Substitutions in a nanobody designed against a DprA winged helix domain-containing protein

The target was the DprA winged helix domain-containing protein from a Thermoprotei archaeon.

Target sequence: MIDPLKLLNTLHSLSAVDEARAVSLNQLSRILGVDPRELEEPLHILHAMEYVIIKGTRVYLSELGILKISSTFC

Starting nanobody (VHH), numbered sequentially rather than by an antibody scheme: QVQLVESGGGLVQAGGSLRLSCAASGFTFSNHNMRWYRQAPGKEREWVAAILRNNGGTYYADSVKGRFTISRDNAKNTVYLQMNSLKPEDTAVYYCNVAEWRGLSLDEEYWGQGTQVTVSA

A model of the two together, with the target as the first chain:
Amino acid sequence: MIDPLKLLNTLHSLSAVDEARAVSLNQLSRILGVDPRELEEPLHILHAMEYVIIKGTRVYLSELGILKISSTFC
Amino acid sequence: QVQLVESGGGLVQAGGSLRLSCAASGFTFSNHNMRWYRQAPGKEREWVAAILRNNGGTYYADSVKGRFTISRDNAKNTVYLQMNSLKPEDTAVYYCNVAEWRGLSLDEEYWGQGTQVTVSA
């Protein structure tokens, strides 16, 4: 399983900070070098904590997700 | 078919405690992450806590950490929120929530009717 924080950081580095910039799960799996199925559990964890917003197969950071990254990396 | 029913809300003085329950039916409860949200009058709904399936852990909003505890009883299809050291700003309608997934795609989210919690000064 990919570390949920690694997935969160990847979304931030791709500027996936709103719906217009949402990233597909296929693009994420290619960038991370993993099978898309390895993203299921970390994605469900991030969604459960309200760090991401999911629209179909596209995902972007919520305001809470952006704040979480900002508090972690400054 | 999916049904979530919250209970246990009420009026309590600041510093007091309440335990909320959310009875679930219509889905395989043990295989789902469960969440609590709250909404105060005139404010947007706010995430409070989550408990993951398969003993995957519990997570809390910063505003409730150390005071609230989420738990679940898979045999009773019930999720709980133990709220201690309550403050007037905790006053809200509390909702439980479940998401249904189809693989990586979010299929549907379901909400209960809510239970009112009022904390007096």
């Amino acid at each position: 399983m990919i570390d949920p924080l690694k997935l969160l950081n990847t979304l931030h580095s791709l500027s996936a900070v709103d719906e217009a910039r949402a990233v597909s799960l296929n693009q994420l799996s290619r960038i991370l070098g993993v099978d898309p199925r390895e993203l299921e559990e970390p994605l469900h964890i991030l969604h459960a904590m309200e760090y991401v917003i999911i629209k179909g197969t596209r995902v972007y950071l919520s305001e809470l997700g952006i704040l979480k990254i900002s508090s972690t990396f400054c | 078919q999916v049904q979530l029913v919250e209970s246990g809300g009420g009026l309590v003085q600041a510093g007091g405690s309440l335990r909320l329950s959310c009875a679930a039916s219509g889905f395989t409860f043990s295989n789902h992450n469960m969440r609590w949200y709250r909404q105060a009058p005139g404010k947007e709904r706010e995430w409070v806590a989550a408990i993951l399936r398969n003993n995957g852990g519990t997570y809390y909003a910063d505003s409730v950490k150390g005071r609230f505890t989420i738990s679940r009883d898979n045999a009773k299809n019930t999720v709980y929120l133990q709220m201690n050291s309550l403050k007037p700003e905790d006053t809200a309608v509390y909702y439980c929530n479940v998401a249904e997934w189809r693989g990586l795609s979010l299929d549907e989210e379901y909400w209960g009717q809510g239970t009112q919690v009022t904390v007096s000064a």

All structures and binding outcomes described here were computed, and none was measured.

Trial 1. The substitution S105T was made in CDR3 of the starting design, where Ser105 only grazed target Gly56. The variant was predicted to bind better and became the reference, the design on which further trials were built. Thr105 had no persistent target contact. Elsewhere, binder Trp101 gained contact with target Leu43 and the Gly103 backbone formed a hydrogen bond to target His44, while binder Ala50 lost contact with target Ala48. The branched threonine may have acted indirectly, by adjusting the loop.

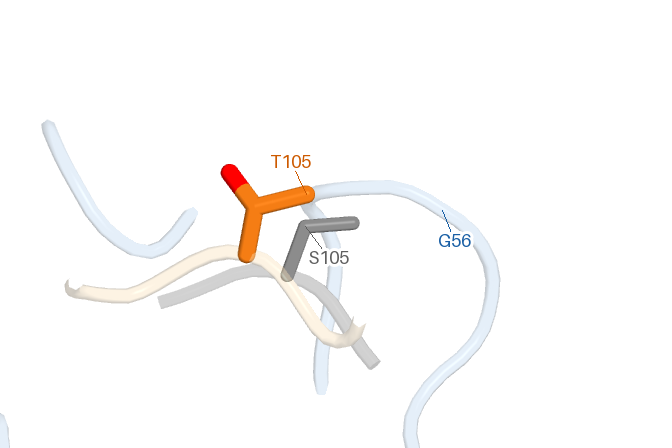
S105T near target Gly56, with the old side chain in gray, the new one in orange and the target residue in blue. Here and below, any dashes link polar atoms that lie close in one sampled model; the description keeps to bonds found in a majority of the models.

Trial 2. L52E replaced a CDR2 leucine that rested against target Ile45. Predicted binding was far worse, and the reference was kept. The variant could not be placed reliably on the target. A likely cause was the cost of stripping water from a carboxylate beside a hydrophobic side chain.

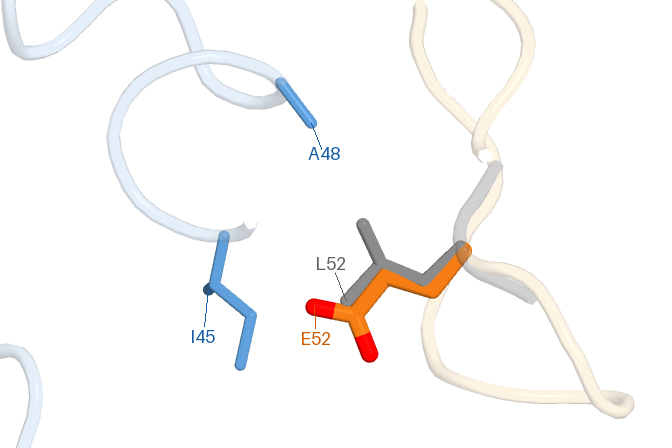
L52E laid onto the reference pose, with target Ile45 and Ala48.

Trial 3. W101N changed the CDR3 tryptophan that lay against target Leu43, His44, His47 and Ile54. This variant was predicted to bind far worse and was dropped. No dependable binding geometry emerged. Asparagine was probably too small and polar to cover the surface spanned by the indole ring.

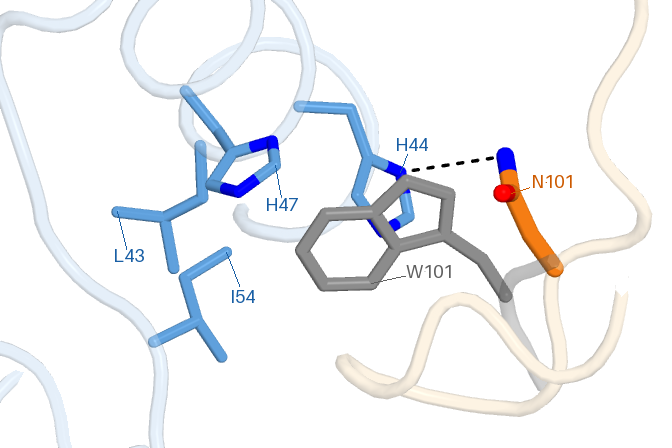
W101N with target Leu43, His44, His47 and Ile54.

Trial 4. In CDR3, E109V replaced a glutamate that was hydrogen-bonded to target His47. The design was predicted to bind better, making S105T/E109V the reference. Val109 only brushed His47, so the contacts did not explain the gain. The hydrogen bond may have been worth less than the cost of holding a charged group at the interface.

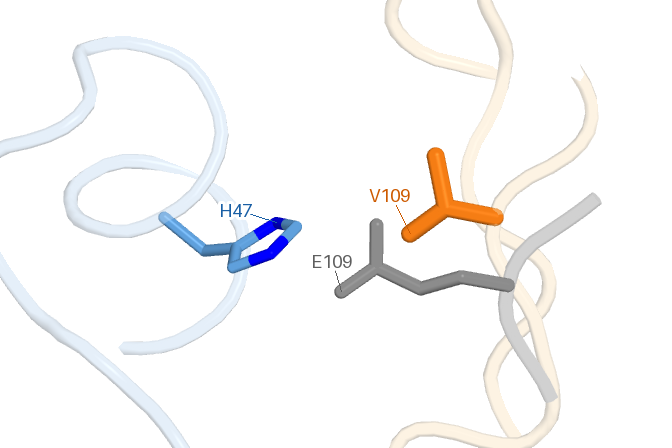
E109V beside target His47.

Trial 5. L52E was tried again, now with Val109 present and binder Leu52 still against target Ile45. It was predicted to bind far worse than the reference and was not retained. Its position on the target was again uncertain, which suggested that a charge suited this nonpolar contact poorly in either background.

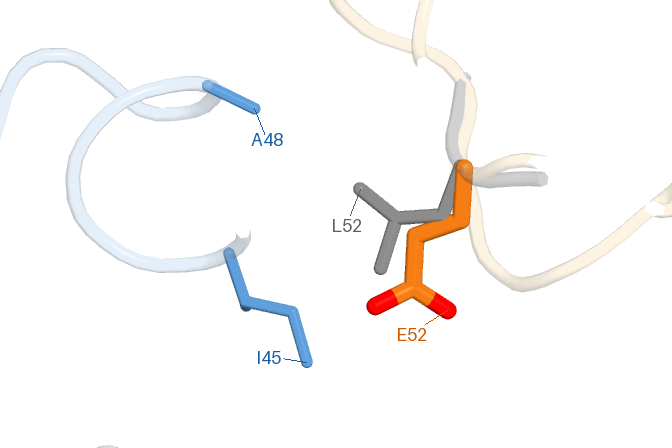
L52E superimposed on the reference pose, showing target Ile45 and Ala48.

Trial 6. E108K reversed the charge of CDR3 Glu108, which had no lasting contact with the target. The variant was predicted to bind about as well as the reference, and Glu108 was kept. Lys108 did not engage the target either, so the sign of the charge here appeared to matter little.

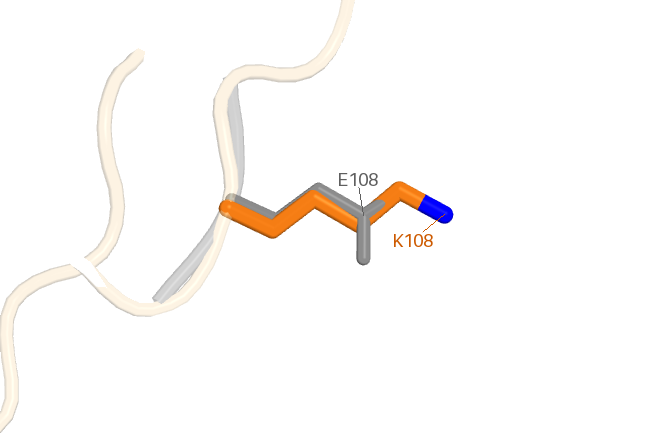
E108K, with no target residue near enough to be drawn.

Trial 7. L106P put proline in place of a CDR3 leucine that contacted target His47 and Ile54. The prediction was for far worse binding, and the leucine stayed. Pro106 touched the same residues, and binder Thr105 gained contact with target Gly56. However, the hydrogen bond from the binder's Gly103 backbone to target His44 disappeared, as did the contact of binder Leu104 with target Leu39. Proline restricts the backbone and lacks an amide hydrogen, so it may have distorted the neighboring stretch of loop.

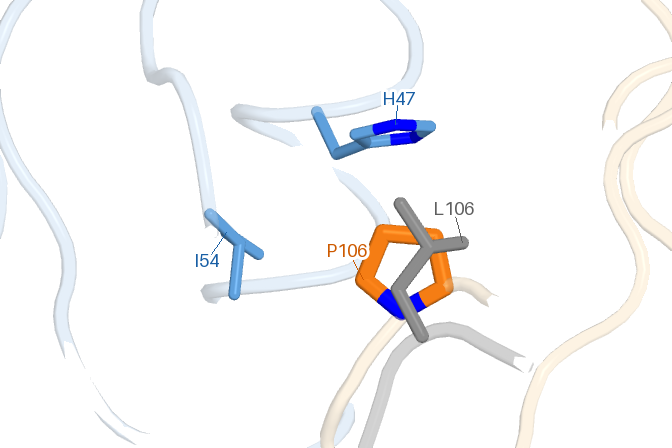
L106P with target His47 and Ile54.

Trial 8. W101Y exchanged one aromatic side chain for another at the CDR3 position touching target Leu43, His44, His47 and Ile54. Predicted binding was essentially unchanged, and the reference retained Trp101. Tyr101 lay against both histidines and hydrogen-bonded to His47, but no longer reached Leu43 or Ile54. Binder Leu104 picked up target Leu43, and binder Thr105 met target Thr57. The ring apparently preserved the main packing, with the new contacts perhaps offsetting its smaller size.

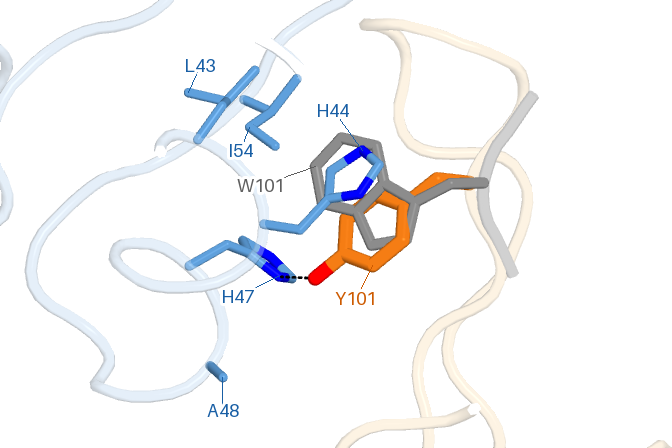
W101Y among target Leu43, His44, His47, Ala48 and Ile54.

Trial 9. Y59M altered CDR2 Tyr59, which sat against target Met49. The variant was predicted to bind far worse and was set aside. No reliable complex was obtained from which to read its contacts. Methionine is hydrophobic, but its flexible chain may have been a poor substitute for a broad, rigid ring.

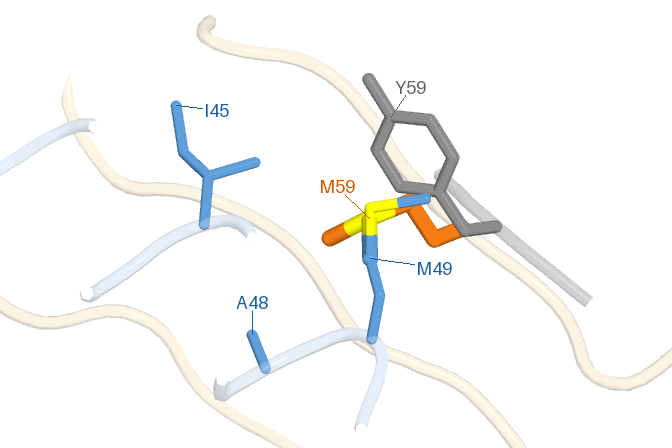
Y59M with target Ile45, Ala48 and Met49.

Trial 10. W101Q introduced glutamine where the binder's indole met target Leu43, His44, His47 and Ile54. Far worse binding was predicted, leaving the reference unchanged. The variant had no well-defined placement on the target. Although longer than asparagine, glutamine likewise lacked the flat aromatic surface that this site seemed to need.

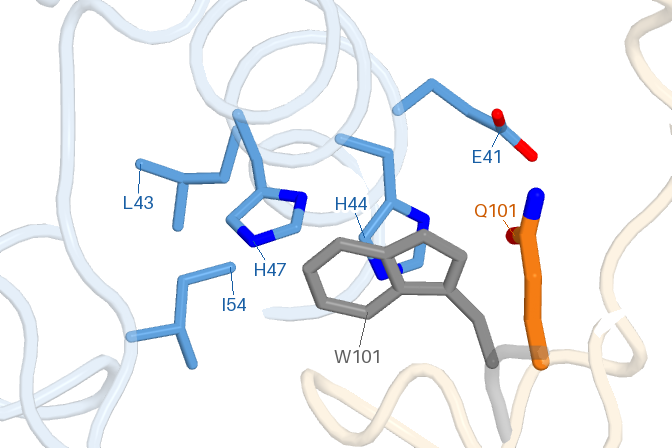
W101Q with target Glu41, Leu43, His44, His47 and Ile54.

Trial 11. R53Y replaced CDR2 Arg53, the salt-bridge partner of target Glu41. This design was predicted to bind far worse and was not carried forward. Tyr53 made no sustained contact with the target. Losing the charge pair with nothing in return was the simplest explanation.

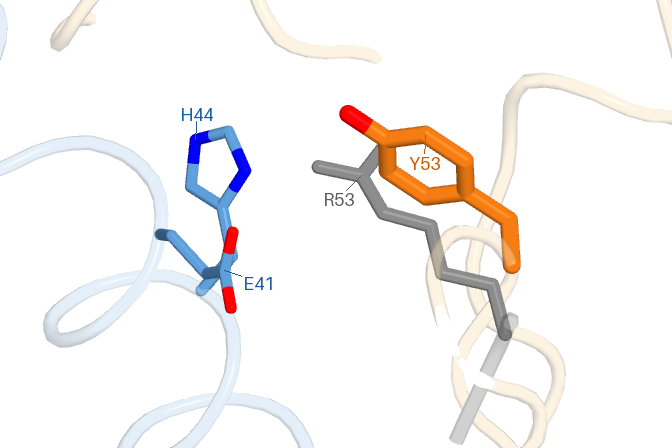
R53Y near target Glu41 and His44.

Trial 12. L52T placed threonine at the CDR2 position where leucine contacted target Ile45. Binding was predicted to be far worse, so Leu52 remained. Thr52 still touched Ile45, which binder Tyr59 now also reached. Contacts were lost, however, between binder Asn33 and target Ala48, binder Trp101 and target Leu43, and binder Leu106 and target Ile54. The shorter, more polar side chain may have changed how the nanobody sat, loosening the other loops.

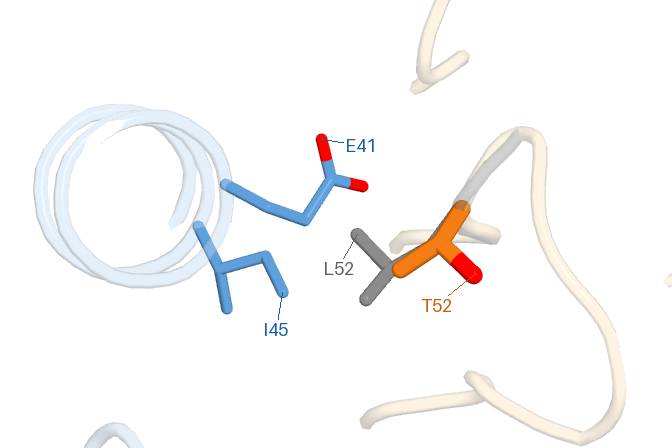
L52T with target Glu41 and Ile45, the earlier binder laid onto the variant's pose.

Trial 13. G103S added a side chain to the CDR3 glycine whose backbone hydrogen-bonded to target His44. The variant was predicted to bind far worse, and glycine was retained. Ser103 made only glancing contact with target Glu40 and His44. Glycine probably permitted a backbone conformation or a close approach that serine could not match.

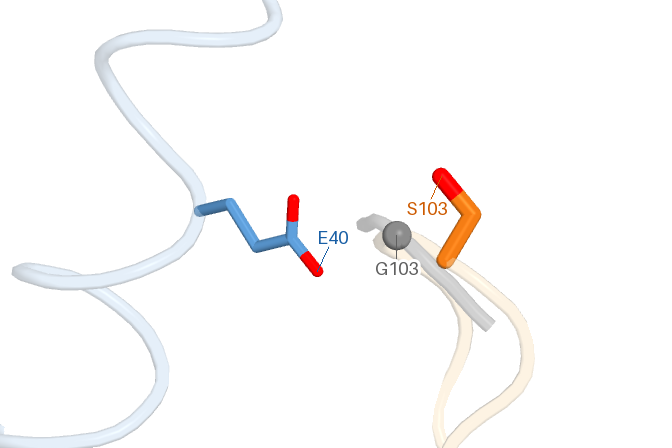
G103S beside target Glu40.

Trial 14. R35F changed CDR1 Arg35, which formed a salt bridge with target Glu50, hydrogen-bonded to the backbone of target His47 and leaned on target Ala48. The variant was predicted to bind far better, and R35F/S105T/E109V became the reference. Phe35 kept only the Ala48 contact, and the nanobody shifted on the target. Binder Asn33 left Ala48 and hydrogen-bonded to target Glu41. In the binder framework, Tyr37 traded its hydrogen bond and packing with Glu50 for a hydrogen bond to the Ala48 backbone, and Trp47 gained contact with Ala48. A nonpolar ring plausibly suited the alanine methyl group better than arginine had, although the gain could also have come from the rearrangement around it.

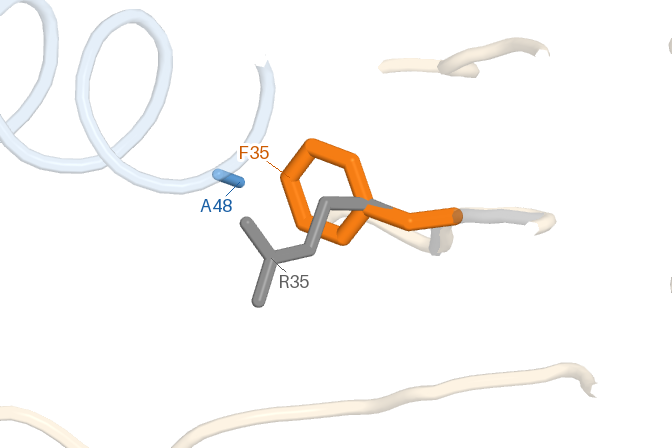
R35F at target Ala48, the earlier binder laid onto the variant's pose.

Trial 15. W101S shortened binder Trp101, which in the new reference contacted target His44, His47 and Ile54. It was predicted to bind far worse and was discarded. Ser101 touched and hydrogen-bonded to His44 but did not reach His47 or Ile54. Binder Asn33 gained contact with target Ile45, and binder Leu106 with target His44. These additions apparently could not make up for the missing ring.

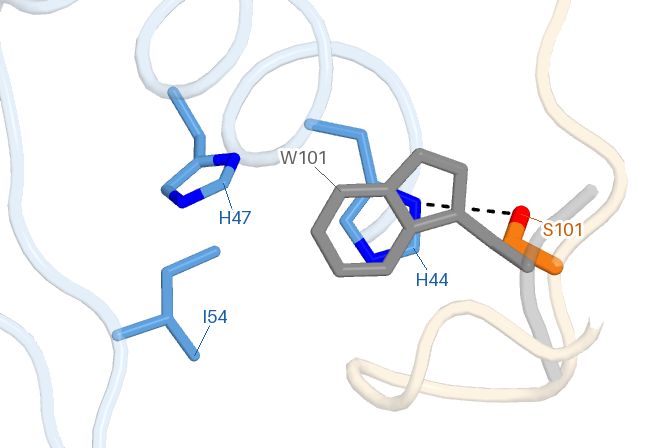
W101S with target His44, His47 and Ile54.

Trial 16. W101N was repeated in the Phe35 background, replacing the tryptophan that covered target His44, His47 and Ile54. Predicted binding was far worse, and the reference stood. As in trial 3, the arrangement of the complex remained unresolved, suggesting that the shifted interface still depended on an aromatic residue here.

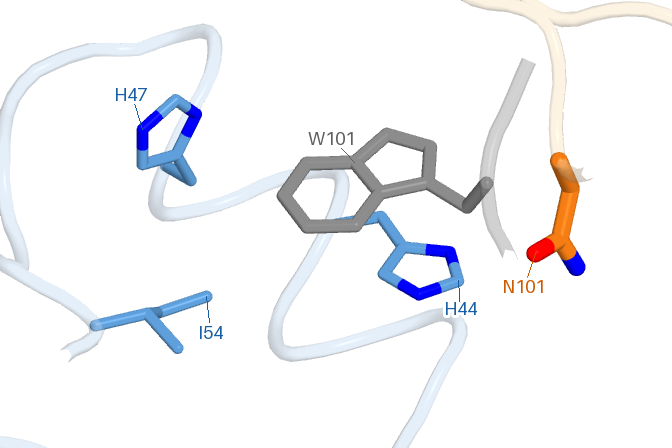
W101N laid onto the reference pose, with target His44, His47 and Ile54.

Trial 17. L52N exchanged the CDR2 leucine against target Ile45 for a polar residue of similar size. The variant was predicted to bind far worse and was not adopted. Asn52 hydrogen-bonded to target Glu41 instead of contacting Ile45, and the nanobody moved. Binder Trp47 lost its packing and backbone hydrogen bond with target Glu50, and binder Tyr59 lost target Leu5. Together with the glutamate and threonine variants, this suggested that position 52 needed both the bulk and the nonpolar character of leucine.

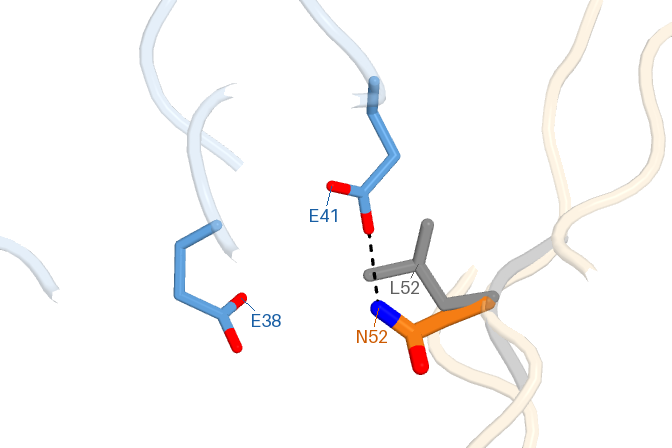
L52N with target Glu38 and Glu41, the earlier binder laid onto the variant's pose.

The best design overall was R35F/S105T/E109V, from trial 14. It was predicted to bind far better than the starting nanobody, and its interface was modelled with confidence.

Final sequence: QVQLVESGGGLVQAGGSLRLSCAASGFTFSNHNMFWYRQAPGKEREWVAAILRNNGGTYYADSVKGRFTISRDNAKNTVYLQMNSLKPEDTAVYYCNVAEWRGLTLDEVYWGQGTQVTVSA

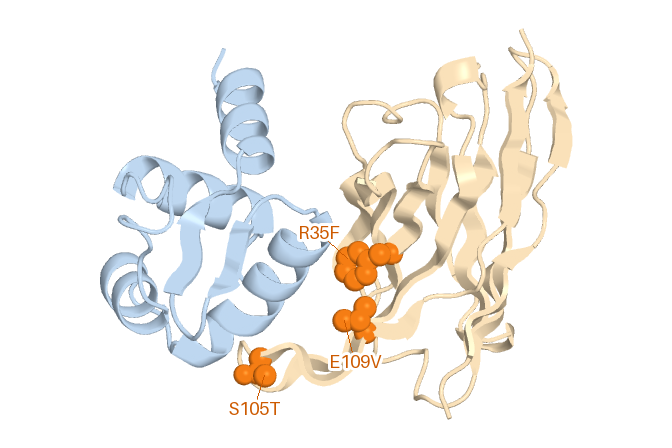
The whole final complex, with the target in pale blue, the binder in pale orange and the side chains that differ from the start as orange spheres.

The predictions favored a binder that covered the target's helical surface from Glu40 to Met49 with aromatic and aliphatic side chains. Binder position 101 needed an aromatic ring against target His44 and His47: tryptophan and tyrosine served about equally, whereas asparagine, glutamine and serine fared far worse. Leucine was preferred at binder position 52, against target Ile45. Phenylalanine was preferred to arginine at binder position 35, against target Ala48, and tyrosine to methionine at position 59, which in the final model met target Pro4, Leu5 and Met49. The favored polar contacts were the salt bridge from binder Arg53 to target Glu41 and the backbone hydrogen bond from binder Gly103 to target His44.

Other binder residues shared the final interface but were never varied, so their preferences remained unknown. Trp47 lay across target Ala48, Met49 and Glu50, and Leu104 sat among target Leu25, Glu40, Leu43, Ile54 and Thr57. Binder Asn33 and Tyr37 supplied hydrogen bonds, and binder Asp62 paired with target Lys68.

At the margins of CDR3, the predictions favored Thr105 and Val109 and were indifferent to charge reversal at position 108. They argued against polar or charged replacements for binder Leu52, loss of the rings at 59 and 101, loss of Arg53, and substitutions likely to constrain the CDR3 backbone, such as G103S and L106P. A new hydrogen bond did not compensate for removing the large nonpolar side chain at 52 or 101, whereas the polar contacts of Arg35 and Glu109 could be given up with a gain in predicted binding.